Side-chain swaps in a minibinder against a DUF6883 protein

The target is a bacterial DUF6883 domain-containing protein.

Target sequence: MKLADIVSRLVIDPRKLTEYALNPDNPKGADKALMFERHLGFTQDNYQPLLQQILLQALETEAILQSTDKHGQRYQVDLEIRGIQEGQQEIVRTGWIVESESDTARLVTLYVRKRP

Starting binder sequence: MTYLERYQEAAEKATTLSELKVLERELSRQAQLAERTGSPEAEEIYLKMNAALDNAIEAYFEARKNQ

Every structure and binding outcome here comes from prediction, and none has been measured.

What does E24N/D54Y do to the starting binder, whose E24 in helix 2 touches target L56 and forms a salt bridge with target R82, and whose D54 in helix 3 hydrogen-bonds to target Q52? Predicted affinity rises, making this candidate the current lead. The binder shifts, losing its contacts with target E60 and gaining others with target P49 and I84. Its N24 hydrogen-bonds to the backbone of target P49, while its Y54 rests on target Q52 and L55. Neutral side chains may suit this surface better than acids, though neither swap can be credited alone.

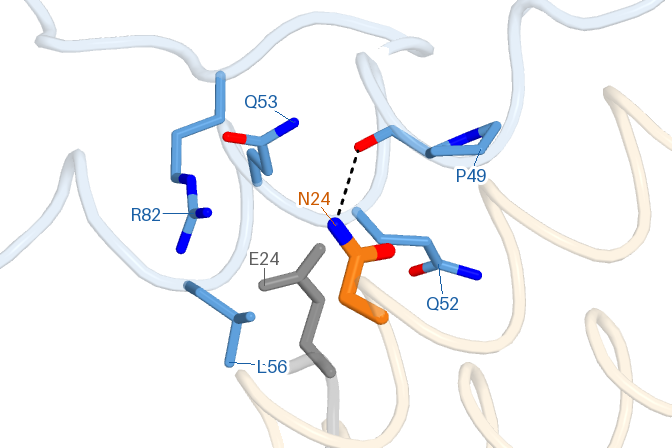
E24N, with the old side chain gray, the new one orange, and target P49, Q52, Q53, L56 and R82 blue. The close-ups each come from a single predicted structure, whose polar contacts are dashed; a bond that most other predictions lack is treated as absent in the text.

How does I57Q fare, where the helix 3 isoleucine lies against target Q52 and L56? The predicted effect is strongly negative. No reliable binding position emerges, probably because a polar amide replaces a hydrophobic contact.

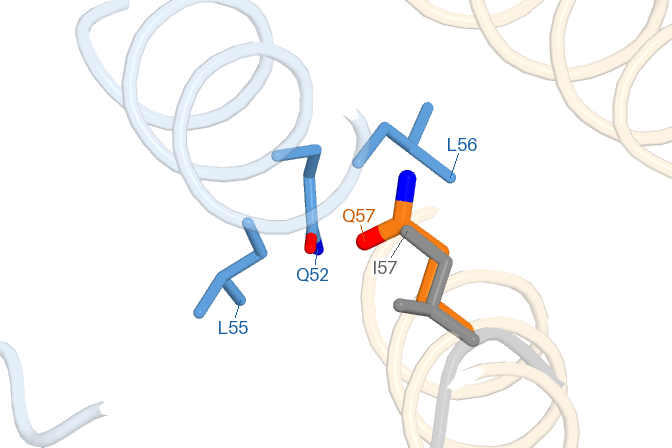
I57Q laid onto the earlier pose, beside target Q52, L55 and L56.

What follows from L17K/Q32A in helix 2, where the leucine touches target L56 and the glutamine target I84? Predicted affinity falls sharply, and the binder cannot be placed with confidence. A charge beside target L56 is a plausible cause, but the swaps are not separated.

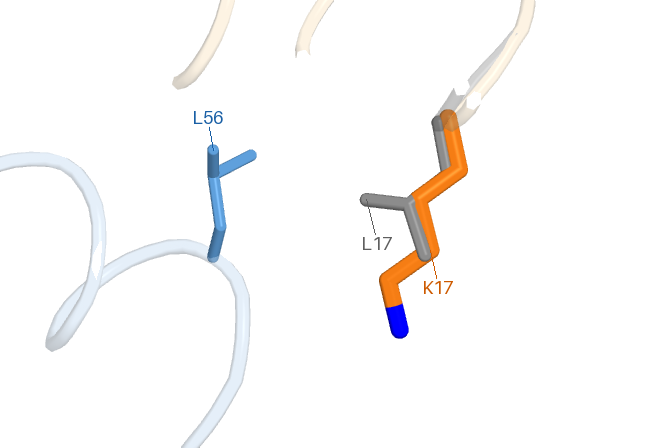
L17K laid onto the earlier pose, beside target L56.

What about L20F/L47G, replacing a helix 2 leucine against target L56 and a helix 3 leucine that grazes target Q48? The pair is predicted to be highly deleterious, leaving no dependable complex. The phenylalanine may crowd the interface, the glycine may loosen its helix, or both.

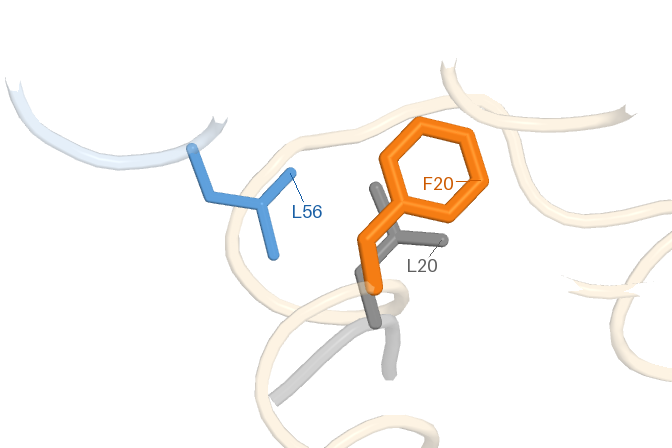
L20F beside target L56.

In helix 3, binder L53 leans on target Q52 and binder K65 has no steady partner, so what does L53F/K65E do? Predicted affinity drops steeply. With the binder's placement uncertain, no contacts show whether the bulkier ring or the reversed charge is responsible.

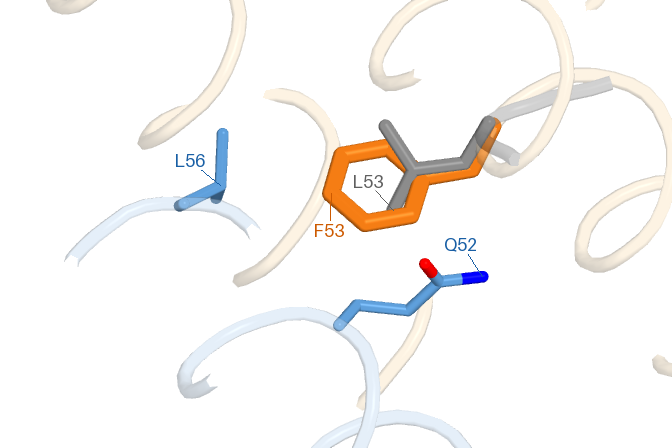
L53F laid onto the earlier pose, beside target Q52 and L56.

How does R64Y compare, given that this arginine late in helix 3 forms a salt bridge with target E60? The predicted effect is negative. The tyrosine finds no lasting contact, and binder Y54 leaves target Q52. Losing the charge pair is the likely cost.

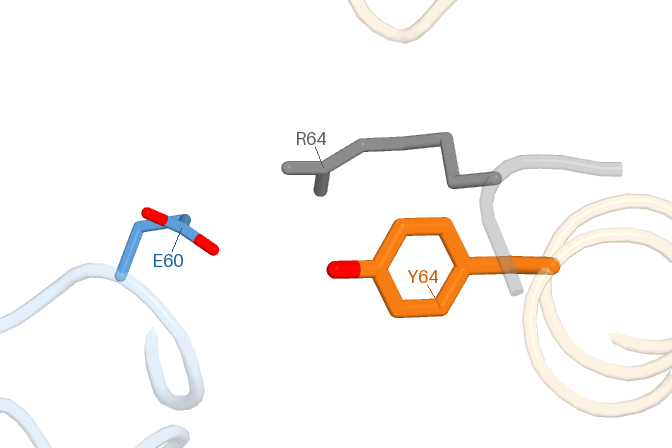
R64Y with target E60.

What happens with E43R, at an early helix 3 position with no steady target contact? Predicted affinity rises greatly, and this candidate becomes the current lead. The arginine hydrogen-bonds to the backbone of target D45, and a positive charge probably suits that acidic loop residue better than a negative one. Elsewhere, target Q52 trades binder Y54 for binder N24, and binder F61 leaves target L56.

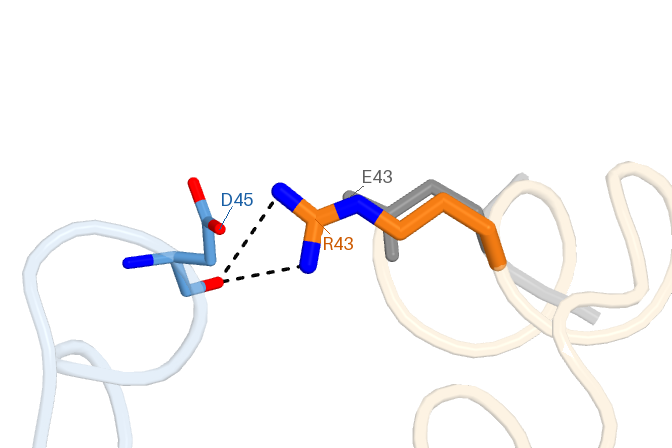
E43R with target D45.

What comes of M1Q/Y54Q, when the binder's first residue has no steady partner and its helix 3 tyrosine rests on target L55? The pair is predicted to be beneficial and is carried into the current lead. Binder Q1 stays free and binder Q54 only brushes target Q52, but binder K21, N24 and R25 gain contacts with target L56, Q52 and R82 respectively, the asparagine's being a hydrogen bond. A smaller residue at position 54 may let helix 2 settle, although that swap is not tested alone.

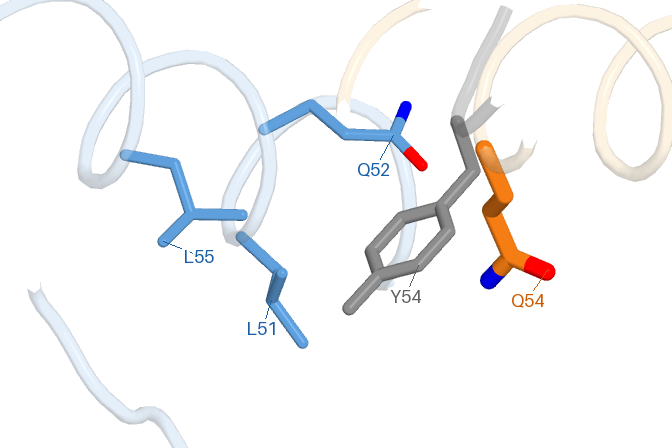
Y54Q with target L51, Q52 and L55.

How does R25Q/F61Y fare, where the helix 2 arginine lies on target R82 and hydrogen-bonds to the target G83 backbone, and the helix 3 phenylalanine covers target L55 and L59? It is predicted to be neutral, so the current lead stays. The glutamine hardly reaches target R82, while the tyrosine keeps target L59 and hydrogen-bonds to the target L55 backbone. Loss and gain may cancel.

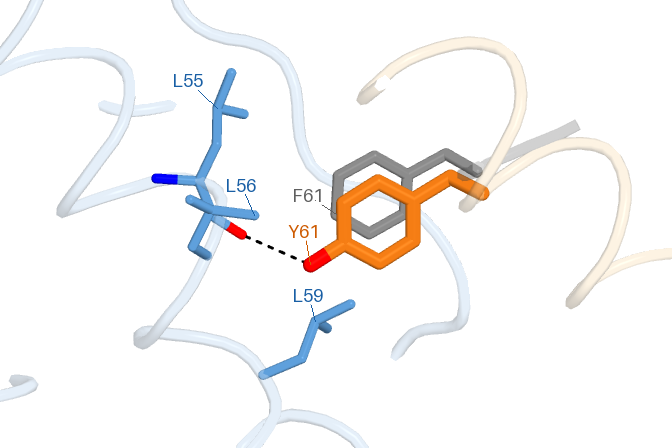
F61Y with target L55, L56 and L59.

What does Q32A/E35M do in helix 2, where the glutamine touches target I84 and Q85 and the glutamate hydrogen-bonds to target N46? Predicted affinity holds about level, and the pair is not kept. The alanine skims target I84 and Q85, and the methionine target G41, N46 and I84. These contacts seem dispensable, which casts suspicion on L17K in the earlier L17K/Q32A.

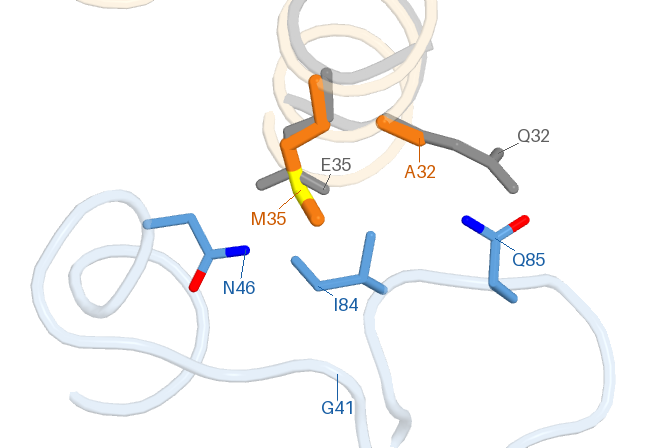
E35M and Q32A with target G41, N46, I84 and Q85.

And E62K, at a helix 3 glutamate that just reaches target R9? The predicted effect is negligible, leaving the current lead in place. The lysine has no steady partner, so the original contact probably contributes little.

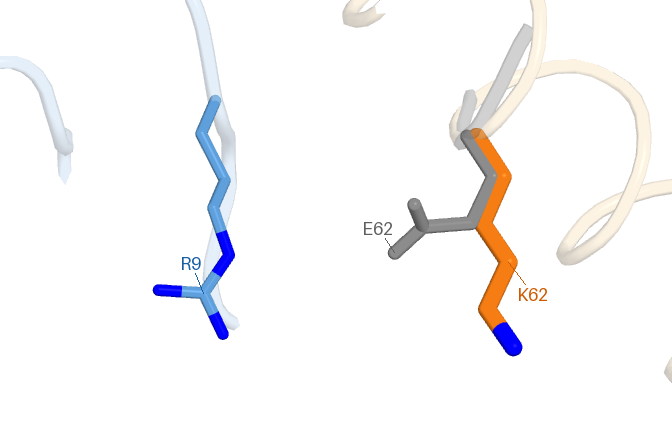
E62K with target R9.

What follows from N24D/Q32D, given that the asparagine hydrogen-bonds to target Q52 and the target P49 backbone, and the glutamine touches target I84 and Q85? The predicted effect is strongly negative, with no trustworthy pose. Aspartate cannot donate a hydrogen bond to a backbone carbonyl as asparagine can, which may explain it, though the second acid could contribute.

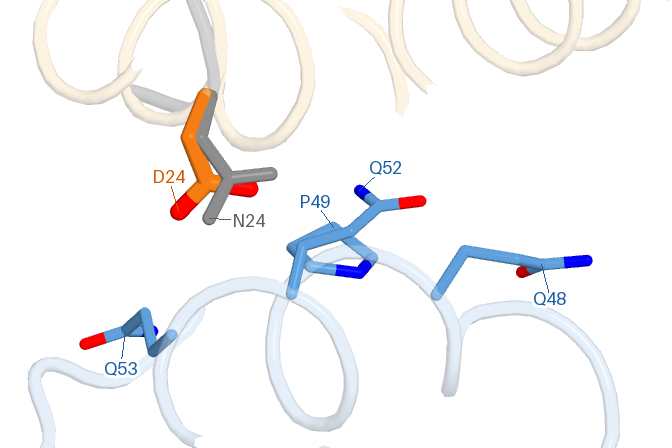
N24D laid onto the earlier pose, beside target Q48, P49, Q52 and Q53.

What if the same asparagine changes in K21Y/N24D, along with a helix 2 lysine that lies on target L56? Predicted affinity falls a long way. The binder adopts a different pose, with its tyrosine on target Q57 and E60, and its aspartate contacting target L56 and Q57 and forming a salt bridge with target R82. These contacts apparently do not make up for the former arrangement around target P49.

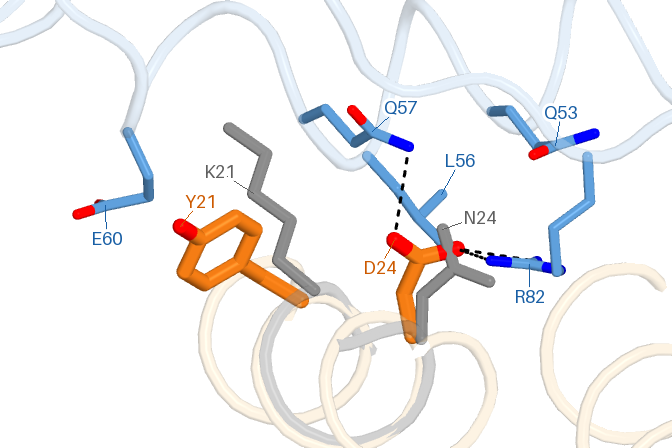
N24D and K21Y, with the old binder laid onto the new pose, beside target Q53, L56, Q57, E60 and R82.

How does L53A compare, shortening the helix 3 leucine against target Q52? It is predicted to be neutral and is not retained. The alanine makes only glancing contact with that glutamine, and several helix 2 contacts rearrange. The leucine's bulk appears unnecessary.

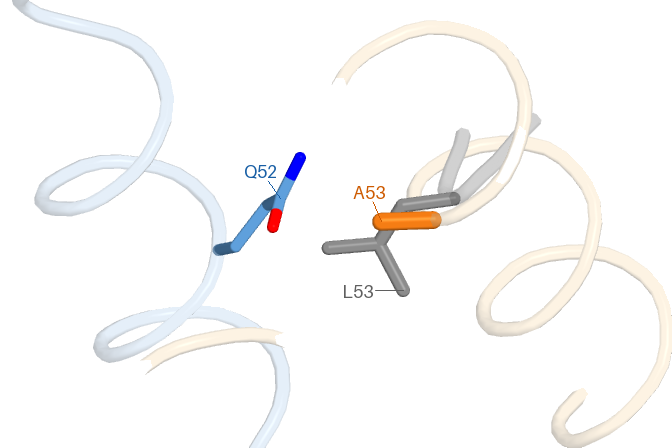
L53A with target Q52.

What happens with L27E, where the helix 2 leucine sits on target P49? The swap is predicted to be severely deleterious. The glutamate merely grazes target Q52, and binder N24 loses both its hydrogen bonds. A charged group is probably a poor cover for the nonpolar proline ring.

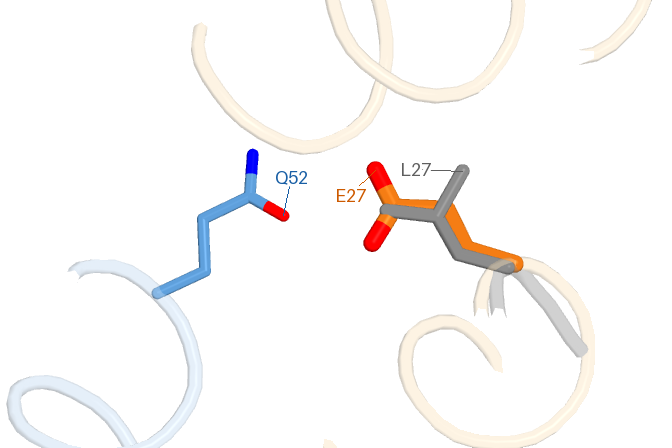
L27E, with the old binder laid onto the new pose, beside target Q52.

What about R43N/I57Q in helix 3, changing the arginine bonded to the target D45 backbone and the isoleucine on target Q52 and L56? Predicted affinity plunges, and no convincing complex forms. I57Q could account for this, given its earlier result, and losing the arginine may add to it.

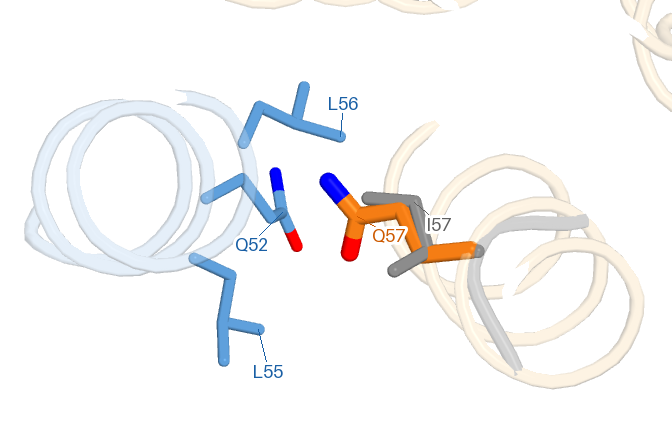
I57Q laid onto the earlier pose, beside target Q52, L55 and L56.

How does N24F/R64K fare, replacing the binder's hydrogen bonds to target P49 and Q52 and its arginine paired with target E60? The predicted effect is heavily negative, and the pose is unresolved. Lysine keeps the charge, so the large ring without an amide is the likelier cause, though neither swap is isolated.

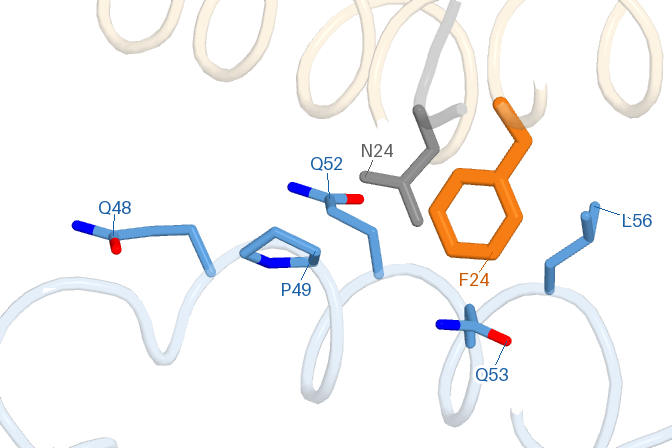
N24F with target Q48, P49, Q52, Q53 and L56.

What does K21Y do alone, at the lysine resting on target L56? Predicted affinity is essentially unchanged, and the current lead stands. The tyrosine touches target L56 and Q57, while a few neighbouring contacts lapse. This tolerance points to N24D as the main liability in K21Y/N24D.

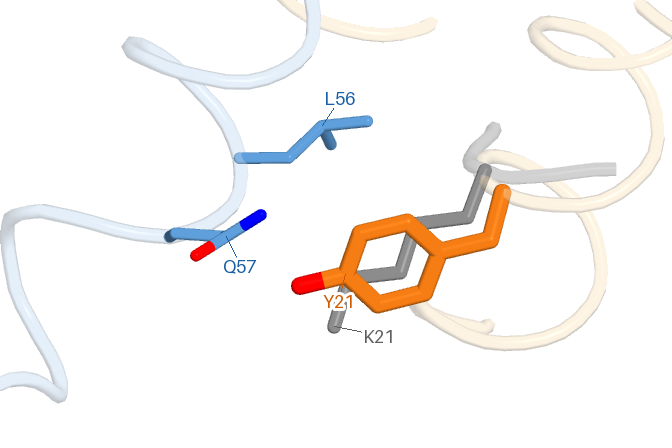
K21Y with target L56 and Q57.

What comes of F61I, where the helix 3 ring spans target L55 and L59? The swap is predicted to be neutral and is not adopted. The isoleucine touches only target L55, suggesting that a smaller hydrophobic group suffices.

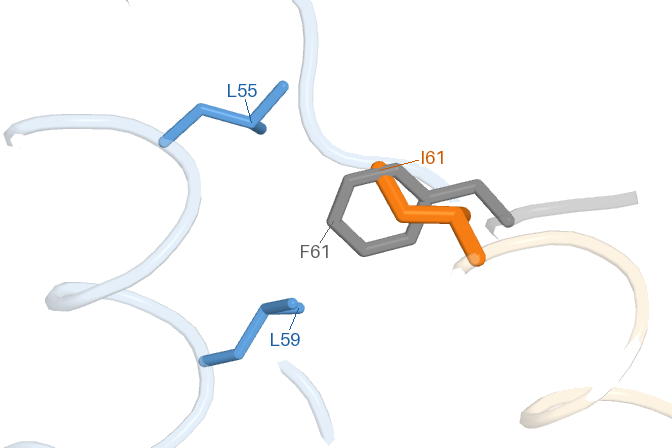
F61I with target L55 and L59.

The best design overall carries M1Q/E24N/E43R/D54Q relative to the start, with far higher predicted affinity and a confidently modelled interface.

Its sequence: QTYLERYQEAAEKATTLSELKVLNRELSRQAQLAERTGSPEAREIYLKMNAALQNAIEAYFEARKNQ

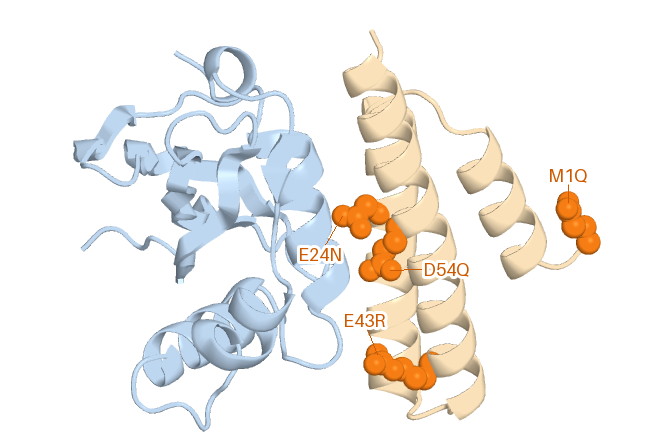
The whole final complex, with the target pale blue, the binder pale orange and the side chains that differ from the start as orange spheres.

Against this target, the predictions favor aliphatic side chains at binder positions 17, 20 and 57 around target L56, and at binder position 27 over target P49. Single swaps support this at 27 and 57, while the evidence at 17 and 20 comes from pairs. They also favor asparagine at binder position 24, bonding to target P49 and Q52, and arginines at binder positions 43 and 64, facing target D45 and E60. Binder Y46 and N50 contact target Q48 but are never varied.

Binder positions 21, 25, 32, 35, 53, 61 and 62 each accept at least one substitution with little predicted change, and position 54 does not need a ring. The predictions argue against polar or charged groups at the aliphatic positions, an acid at 24 or 43, and tyrosine at 64. Less certainly, since each comes with a second swap, they disfavor phenylalanine at 20, 24 or 53 and glycine within helix 3.